Designing a nanobody against an ArsR family regulator

The target was an ArsR family transcriptional regulator from Streptomycetaceae, possibly a single domain of the full protein.

Target sequence: MDFRITAEEEAFVFRLAELLDDGTQPLETQLVEELGPDIRQQLEGLKAKGWILVREAADGMMVVDLTGPAWKAVRSRRDVGR

Starting nanobody (VHH): QVQLQESGGGLVQAGGSLRLSCTTSGRTDSIYLLSWFRQAPGEEREFVGAIRLRDGNTYYADSVKGRFTISRDNAKNTFYLQMNSLKTEDTAVYYCAADLPNEDGTSLEEAYWGQGTQVTVSS

Computed backbone of the complex, before any changes:
């Protein structure tokens, strides 16, 4: 896993974590509606860095989960308020 | 490689209960998700429910919520589908499935499937 992510990637990861905690596995098309275009490129970037676990669905990429290390990183940052 | 074996299917009257089992073997420590699907004759395979192994969270199709419950016994490498308040519409072959990540851990590969167990609900 590559821990170096941009501030924009970090914000995206936190939003994915919120959706996953609520029981949603976000689909690419749903994320485009909420967050705007270019979601596929952001998902591919996080996947390549080892932050997300995905499945390709008929309607695009689905975020199944964050990876274990990514959950650890997200929860650590939530605890310190950043 | 993961092998899955369903058991516990049979004939039951409407309103009755039945518990299915799925025993897993092989690379069971790598499994991300264990699921139940069902298929009635002439229909496509339908999602029934799943358990995510990292935290034990369960998920159900709307058609079975409140009637079906998934549970797991880690010591036996077995997970279960408890089916209550059965309806004739629940008649199907029930399959268990396992999803595992690919080598780099970023994508789920094609699922491993059991051979299925028949559940028949009579009126």
């Amino acid at each position: 896993m590559d821990f170096r992510i941009t501030a924009e990637e970090e914000a995206f990861v936190f939003r994915l974590a919120e959706l996953l905690d609520d029981g949603t596995q976000p689909l690419e098309t749903q994320l485009v509606e909420e967050l705007g275009p270019d979601i596929r490129q952001q998902l591919e970037g996080l996947k390549a860095k080892g932050w997300i676990l995905v499945r390709e669905a008929a309607d695009g990429m689905m975020v199944v989960d964050l990876t274990g290390p990514a959950w650890k990183a997200v929860r650590s940052r939530r605890d310190v308020g950043r | 490689q993961v092998q899955l074996q369903e058991s516990g299917g049979g004939l039951v009257q409407a309103g009755g209960s039945l518990r299915l089992s799925c025993t897993t073997s092989g690379r069971t420590d790598s499994i991300y998700l264990l699921s139940w699907f069902r298929q009635a004759p002439g229909e496509e395979r339908e999602f029934v429910g799943a358990i995510r192994l990292r935290d034990g969270n369960t998920y159900y199709a709307d058609s079975v919520k409140g009637r079906f419950t998934i549970s797991r016994d880690n010591a036996k490498n077995t997970f279960y589908l408890q089916m209550n308040s059965l309806k004739t519409e629940d008649t199907a072959v029930y399959y268990c499935a396992a999803d595992l990540p690919n080598e780099d851990g970023t994508s789920l590969e094609e699922a491993y499937w059991g051979q299925g167990t028949q559940v028949t609900v009579s009126s």

Every structure and every shift in binding described here came from computation, not experiment. Residues are numbered sequentially along each chain, not by an antibody scheme.

The starting design met the target's strands and nearby helices with all three binding loops. In CDR1, Y32 lay against the target's L53, V64 and D65 and hydrogen-bonded to D65. In CDR2, R54 formed a salt bridge with that same aspartate and rested on the target's W71, close to the like charge of target R75. In CDR3, D99 paired with the target's R55, while T106 and L108 both made backbone-to-backbone hydrogen bonds with the target's V54.

1. The first design combined R to M at position 54, Y to F at position 59 and S to V at position 107. R54 had engaged the target's D65 and W71, whereas Y59 only grazed target G23, and S107 target K47, L53 and V54. It scored far below the starting design and had no reliable pose. Losing the salt bridge was a plausible cause, but the three edits could not be separated.

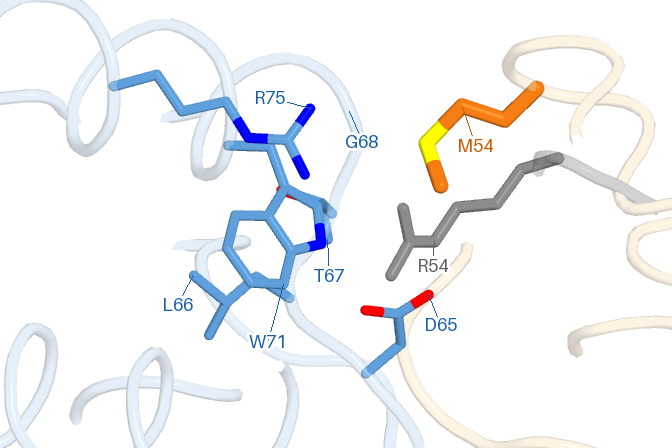
R to M at position 54, with the old side chain gray, the new one orange, and target residues including D65, W71 and R75 blue. The close-ups each come from a single predicted structure, whose polar contacts are dashed; the description keeps to bonds found in a majority of the models.

2. Three CDR3 edits came together: T to Q at position 106, S to E at position 107 and L to F at position 108. This stretch had run along the target's V54, with T106 against target K47 and L108 against target L53, R55 and V64. Predicted affinity was much lower, and the nanobody could not be placed with confidence. Three larger side chains may have crowded the backbone pairing.

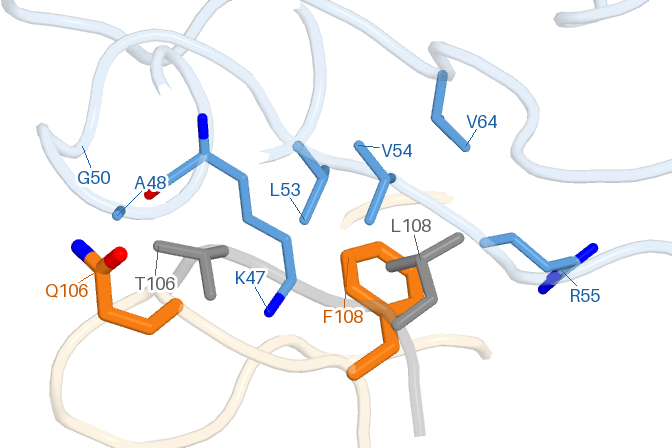
L to F at position 108 and T to Q at position 106, overlaid on the earlier pose beside target K47, L53, V54, R55 and V64.

3. The single edit T to Y at position 106 replaced a residue that touched the target's K47 and bonded to the backbone of target V54. The design was far inferior by the score, so the starting design remained the current lead. No dependable pose emerged, leaving no contacts to explain the drop.

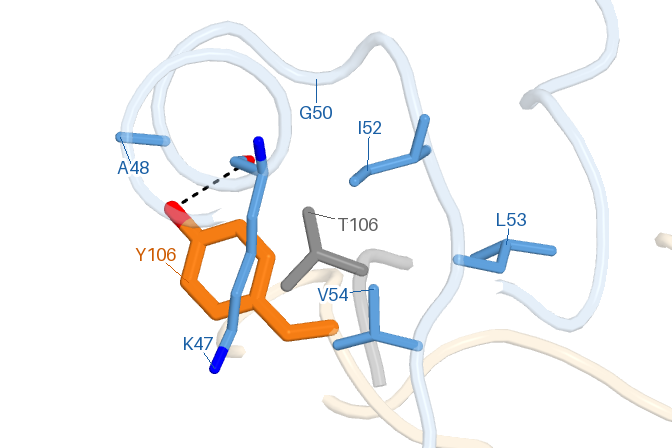
T to Y at position 106, near target K47, G50, L53 and V54.

4. Next came S to T at position 107, where serine had only brushed the target's K47, L53 and V54. The modelled interface improved, and this design became the current lead. T107 now sat against the target's V54. Threonine keeps serine's hydroxyl and adds a methyl group, which probably filled a small gap; its branched shape also suits an extended backbone.

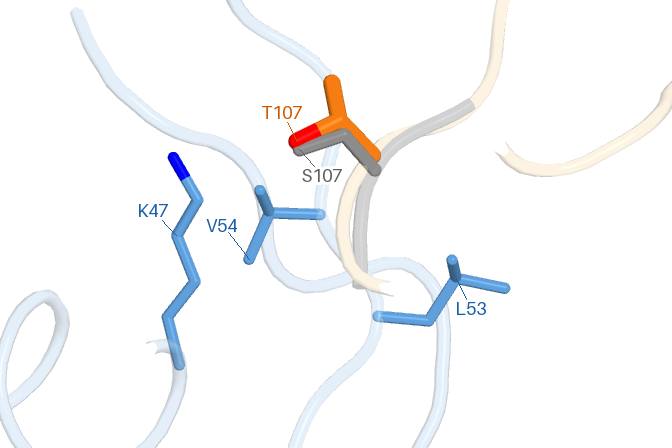
S to T at position 107, beside target K47, L53 and V54.

5. The edit D to I at position 99 put a hydrocarbon side chain where aspartate had formed a salt bridge with the target's R55. This design scored far below the current lead. I99 found no lasting contact with the target. Because the edit stood alone, it suggested that an acidic partner for that arginine was an important part of the interface.

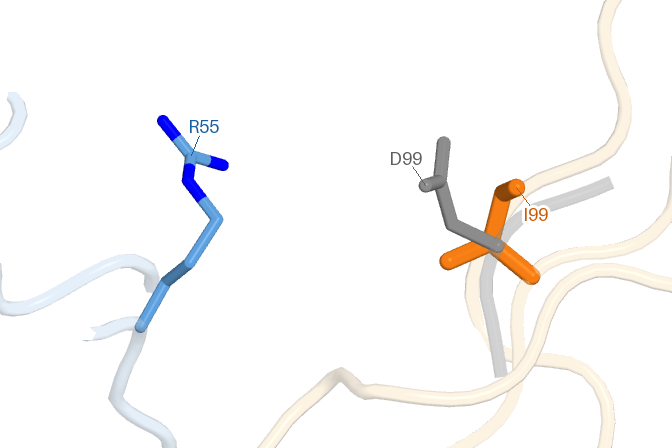
D to I at position 99, with target R55.

6. In CDR3, E to D at position 110 shortened an acidic residue that had no steady partner on the target. Predicted affinity was essentially unchanged, and the current lead was kept. D110 also stayed clear of the target, consistent with a conservative edit outside the contact surface.

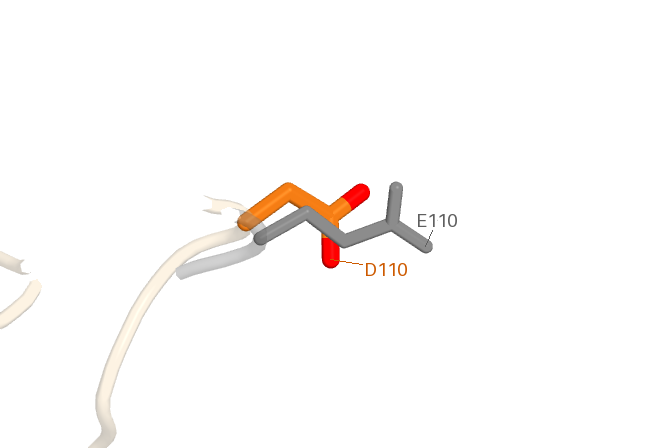
E to D at position 110, with no target residue near enough to draw.

7. In CDR2, Y to K at position 59 exchanged an aromatic ring for a flexible, positive side chain. In the current lead, Y59 made no persistent target contact. The design scored about level and was not carried forward. K59 made no such contact either, which probably explained why so different a residue was tolerated.

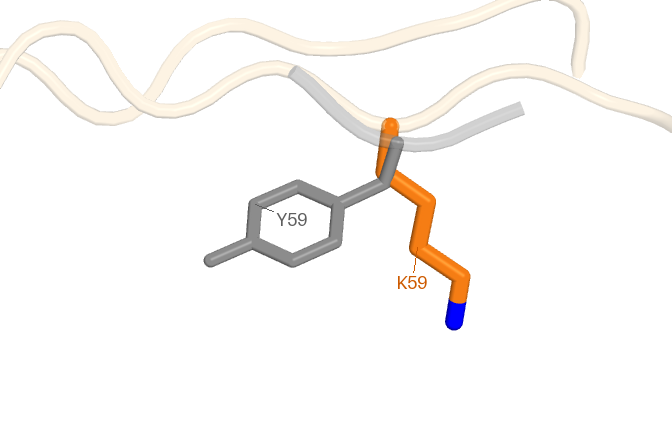
Y to K at position 59, with no target residue within drawing distance.

8. This design joined R to K at position 54, G to R at position 105 and T to S at position 107. R54 had paired with the target's D65, G105 had skimmed target L53, and T107 had rested on target V54. The modelled interface deteriorated sharply, leaving no trustworthy pose. Serine undid an earlier gain, lysine lacks arginine's broad hydrogen-bonding group, and replacing glycine can strain a loop; any of these may have contributed.

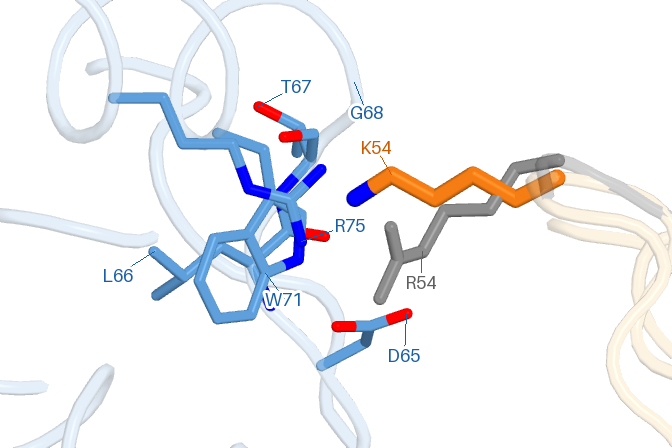
R to K at position 54, overlaid on the earlier pose near target D65, W71 and R75.

9. Three aliphatic residues entered through R to V at position 54, P to L at position 101 and T to V at position 106. R54 had contacted the target's D65 and W71, P101 its L53, and T106 its K47 and V54. By the score, the result was far inferior, and its placement was uncertain. Valine cannot form a salt bridge, and removing proline may have loosened CDR3, though neither effect was isolated.

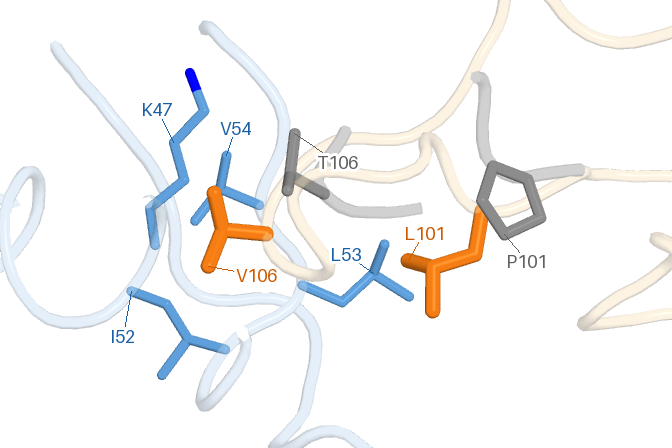
T to V at position 106 and P to L at position 101, overlaid on the earlier pose with target K47, I52, L53 and V54.

10. With T to R at position 107, a long cation replaced the threonine lying on the target's V54. Predicted affinity fell far below that of the current lead, and no convincing pose was found. Arginine may have been too bulky here, or been repelled by the target's nearby K47.

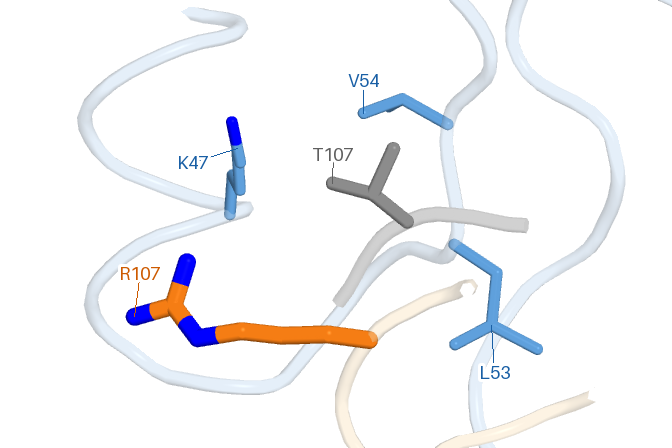
T to R at position 107, beside target K47, L53 and V54.

11. The next design combined Y to K at position 59, D to E at position 99 and E to D at position 110. Of the old residues, only D99 had a steady partner, the target's R55. It scored above the current lead, and all three edits were carried forward. E99 kept the salt bridge, while K59 and D110 stayed out of contact. Since those two edits had each been neutral alone, glutamate's longer reach was a reasonable explanation, but a combined effect remained possible.

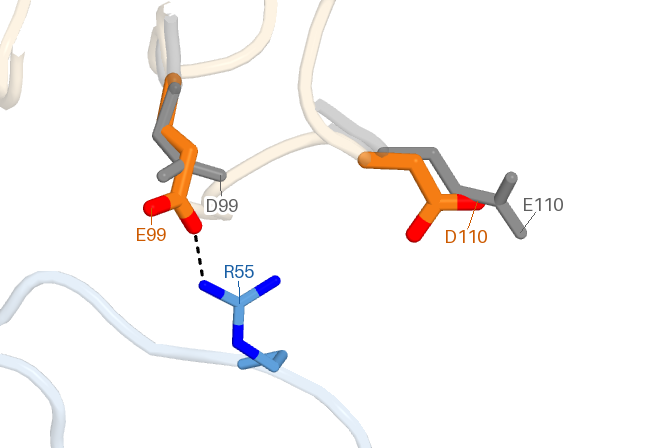
D to E at position 99 and E to D at position 110, with target R55.

12. Here the edits were Y to G at position 32, G to M at position 105 and T to D at position 107. Y32 had covered the target's L53, V64 and D65, G105 had lightly touched its L53, and T107 had met its V54. Predicted affinity was much lower, with no well-defined pose. Removing the tyrosine's ring and hydroxyl was probably costly, although the CDR3 edits could have shared the blame.

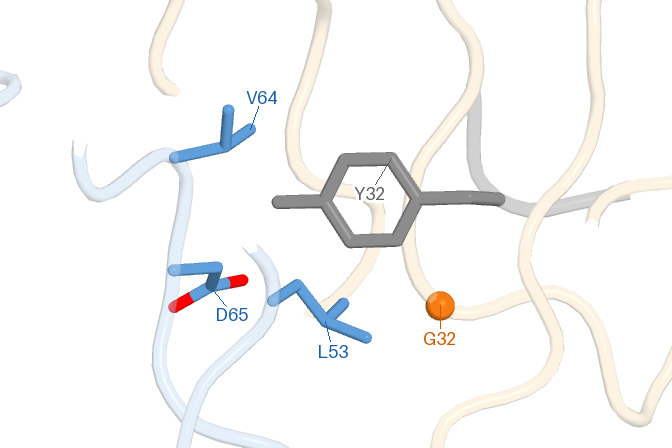
Y to G at position 32, with target L53, V64 and D65.

13. Another design carried R to G at position 54, T to Q at position 107 and E to Y at position 109. R54 had contacted the target's D65 and W71, T107 its V54, and E109, only faintly, its R55. It scored below the current lead. Neither G54 nor Y109 held a target contact, and Q107 lay against target K47 instead of V54. The binder's T106 gained contact with target G50, while P101 left target L53. The new packing apparently did not repay the losses, which included a salt bridge.

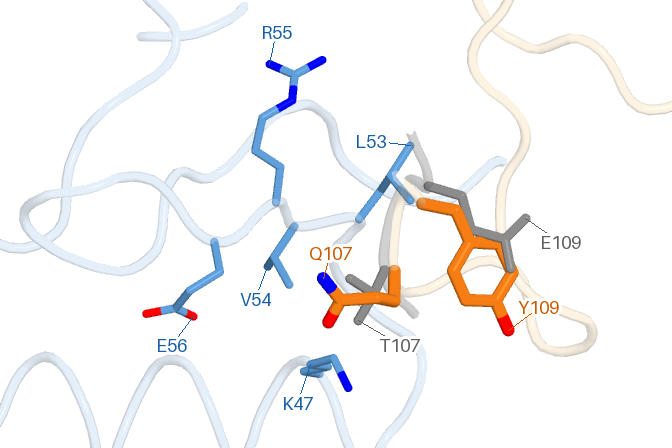
T to Q at position 107 and E to Y at position 109, near target K47, V54, R55 and E56.

14. The edit T to Y at position 106 was then made on the current lead, where threonine still touched the target's K47 and bonded to the backbone of target V54. The modelled interface improved, and this design took the lead. Y106 kept the backbone bond and spread across the target's K47, G50, L53 and T67. The binder's D104 gained a salt bridge and T107 a hydrogen bond, both to target K47, and E109 gained a backbone hydrogen bond to target R55. P101 and L108 lost their packing on target L53, suggesting that the loop resettled around the ring. The same edit had scored far lower in design 3, so its value evidently depended on the intervening edits at positions 59, 99, 107 and 110, though which mattered was unresolved.

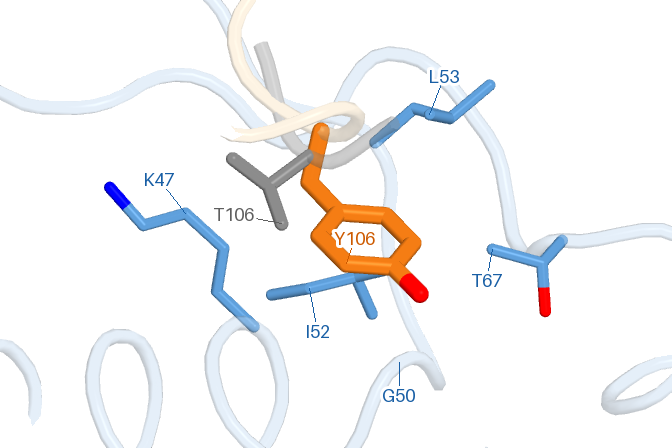
T to Y at position 106, among target K47, G50, I52, L53 and T67.

15. The edit L to W at position 108 enlarged a residue that lay against the target's R55 and V64 and paired with the backbone of target V54. This design was far inferior by the score and could not be positioned reliably. The indole was probably too large to fit while preserving that pairing, a reading also consistent with the phenylalanine in design 2.

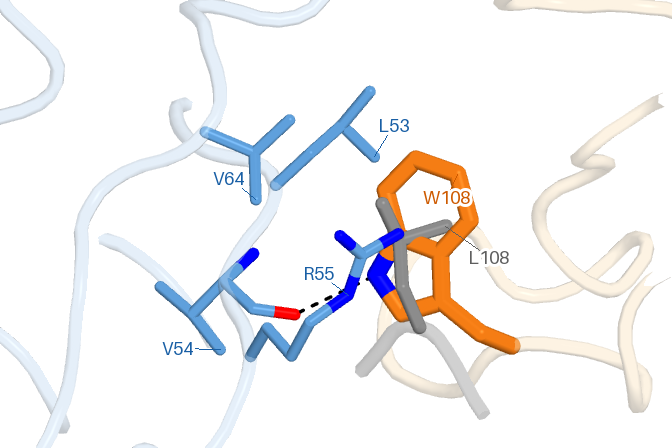
L to W at position 108, beside target L53, V54, R55 and V64.

16. With Y to F at position 32, the binder gave up one hydroxyl group. Y32 had rested on the target's L53, V64 and D65 and hydrogen-bonded to D65. Predicted affinity was lower, so tyrosine stayed. F32 kept the packing but not the hydrogen bond, and the binder's E109 also lost its backbone bond to target R55. The hydroxyl therefore seemed to add something that the ring alone could not.

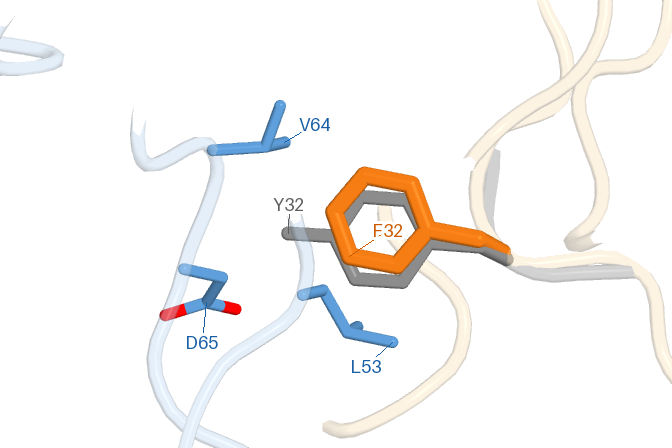
Y to F at position 32, with target L53, V64 and D65.

17. In CDR2, R to Y at position 52 replaced an arginine that only just reached the target's D65. The design scored below the current lead. Y52 had no stable target contact, although the binder's R54 gained packing on target G68. The contacts did not clearly explain the decline; less positive charge near the aspartate was one possibility.

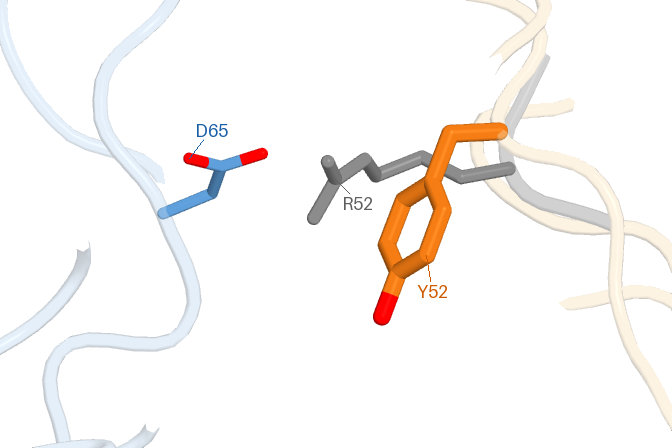
R to Y at position 52, with target D65.

The best design overall was design 14, which scored far above the start and had a confidently predicted interface. It carried Y to K at position 59, D to E at position 99, T to Y at position 106, S to T at position 107 and E to D at position 110.

Final sequence: QVQLQESGGGLVQAGGSLRLSCTTSGRTDSIYLLSWFRQAPGEEREFVGAIRLRDGNTKYADSVKGRFTISRDNAKNTFYLQMNSLKTEDTAVYYCAAELPNEDGYTLEDAYWGQGTQVTVSS

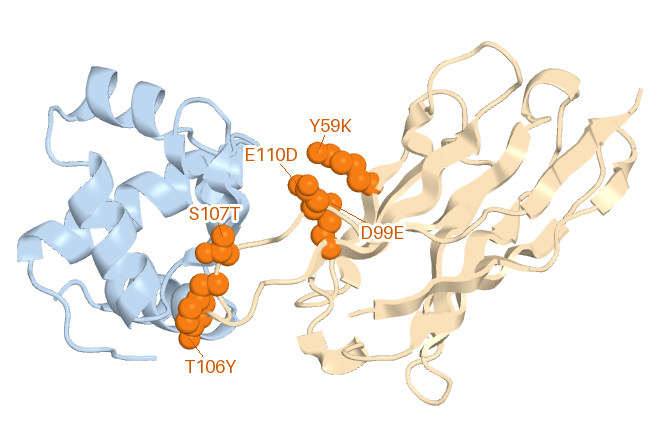
The whole final complex, with the target pale blue, the binder pale orange, and side chains that differ from the start as orange spheres.

The predictions favored a binder whose CDR3 paired with the backbone of the target's V54 through positions 106 and 108. Along that stretch they preferred a compact threonine at 107, leucine at 108 and, once the other retained edits were present, tyrosine at 106. Acidic residues met the target's positive charges, with E99 facing target R55 and D104 facing target K47. Around the target's D65, the favored arrangement was a tyrosine at binder position 32, supplying both ring and hydroxyl, and arginines at 52 and 54, although position 54 was never edited alone.

The predictions disfavored a hydrophobic replacement for the acid at 99, arginine at 107, a large aromatic at 108 and loss of the hydroxyl at 32. Binder positions 59 and 110 lay outside the interface and tolerated the substitutions tried. Every design that edited several contacting residues at once scored lower, so the predictions favored changing this interface one contact at a time.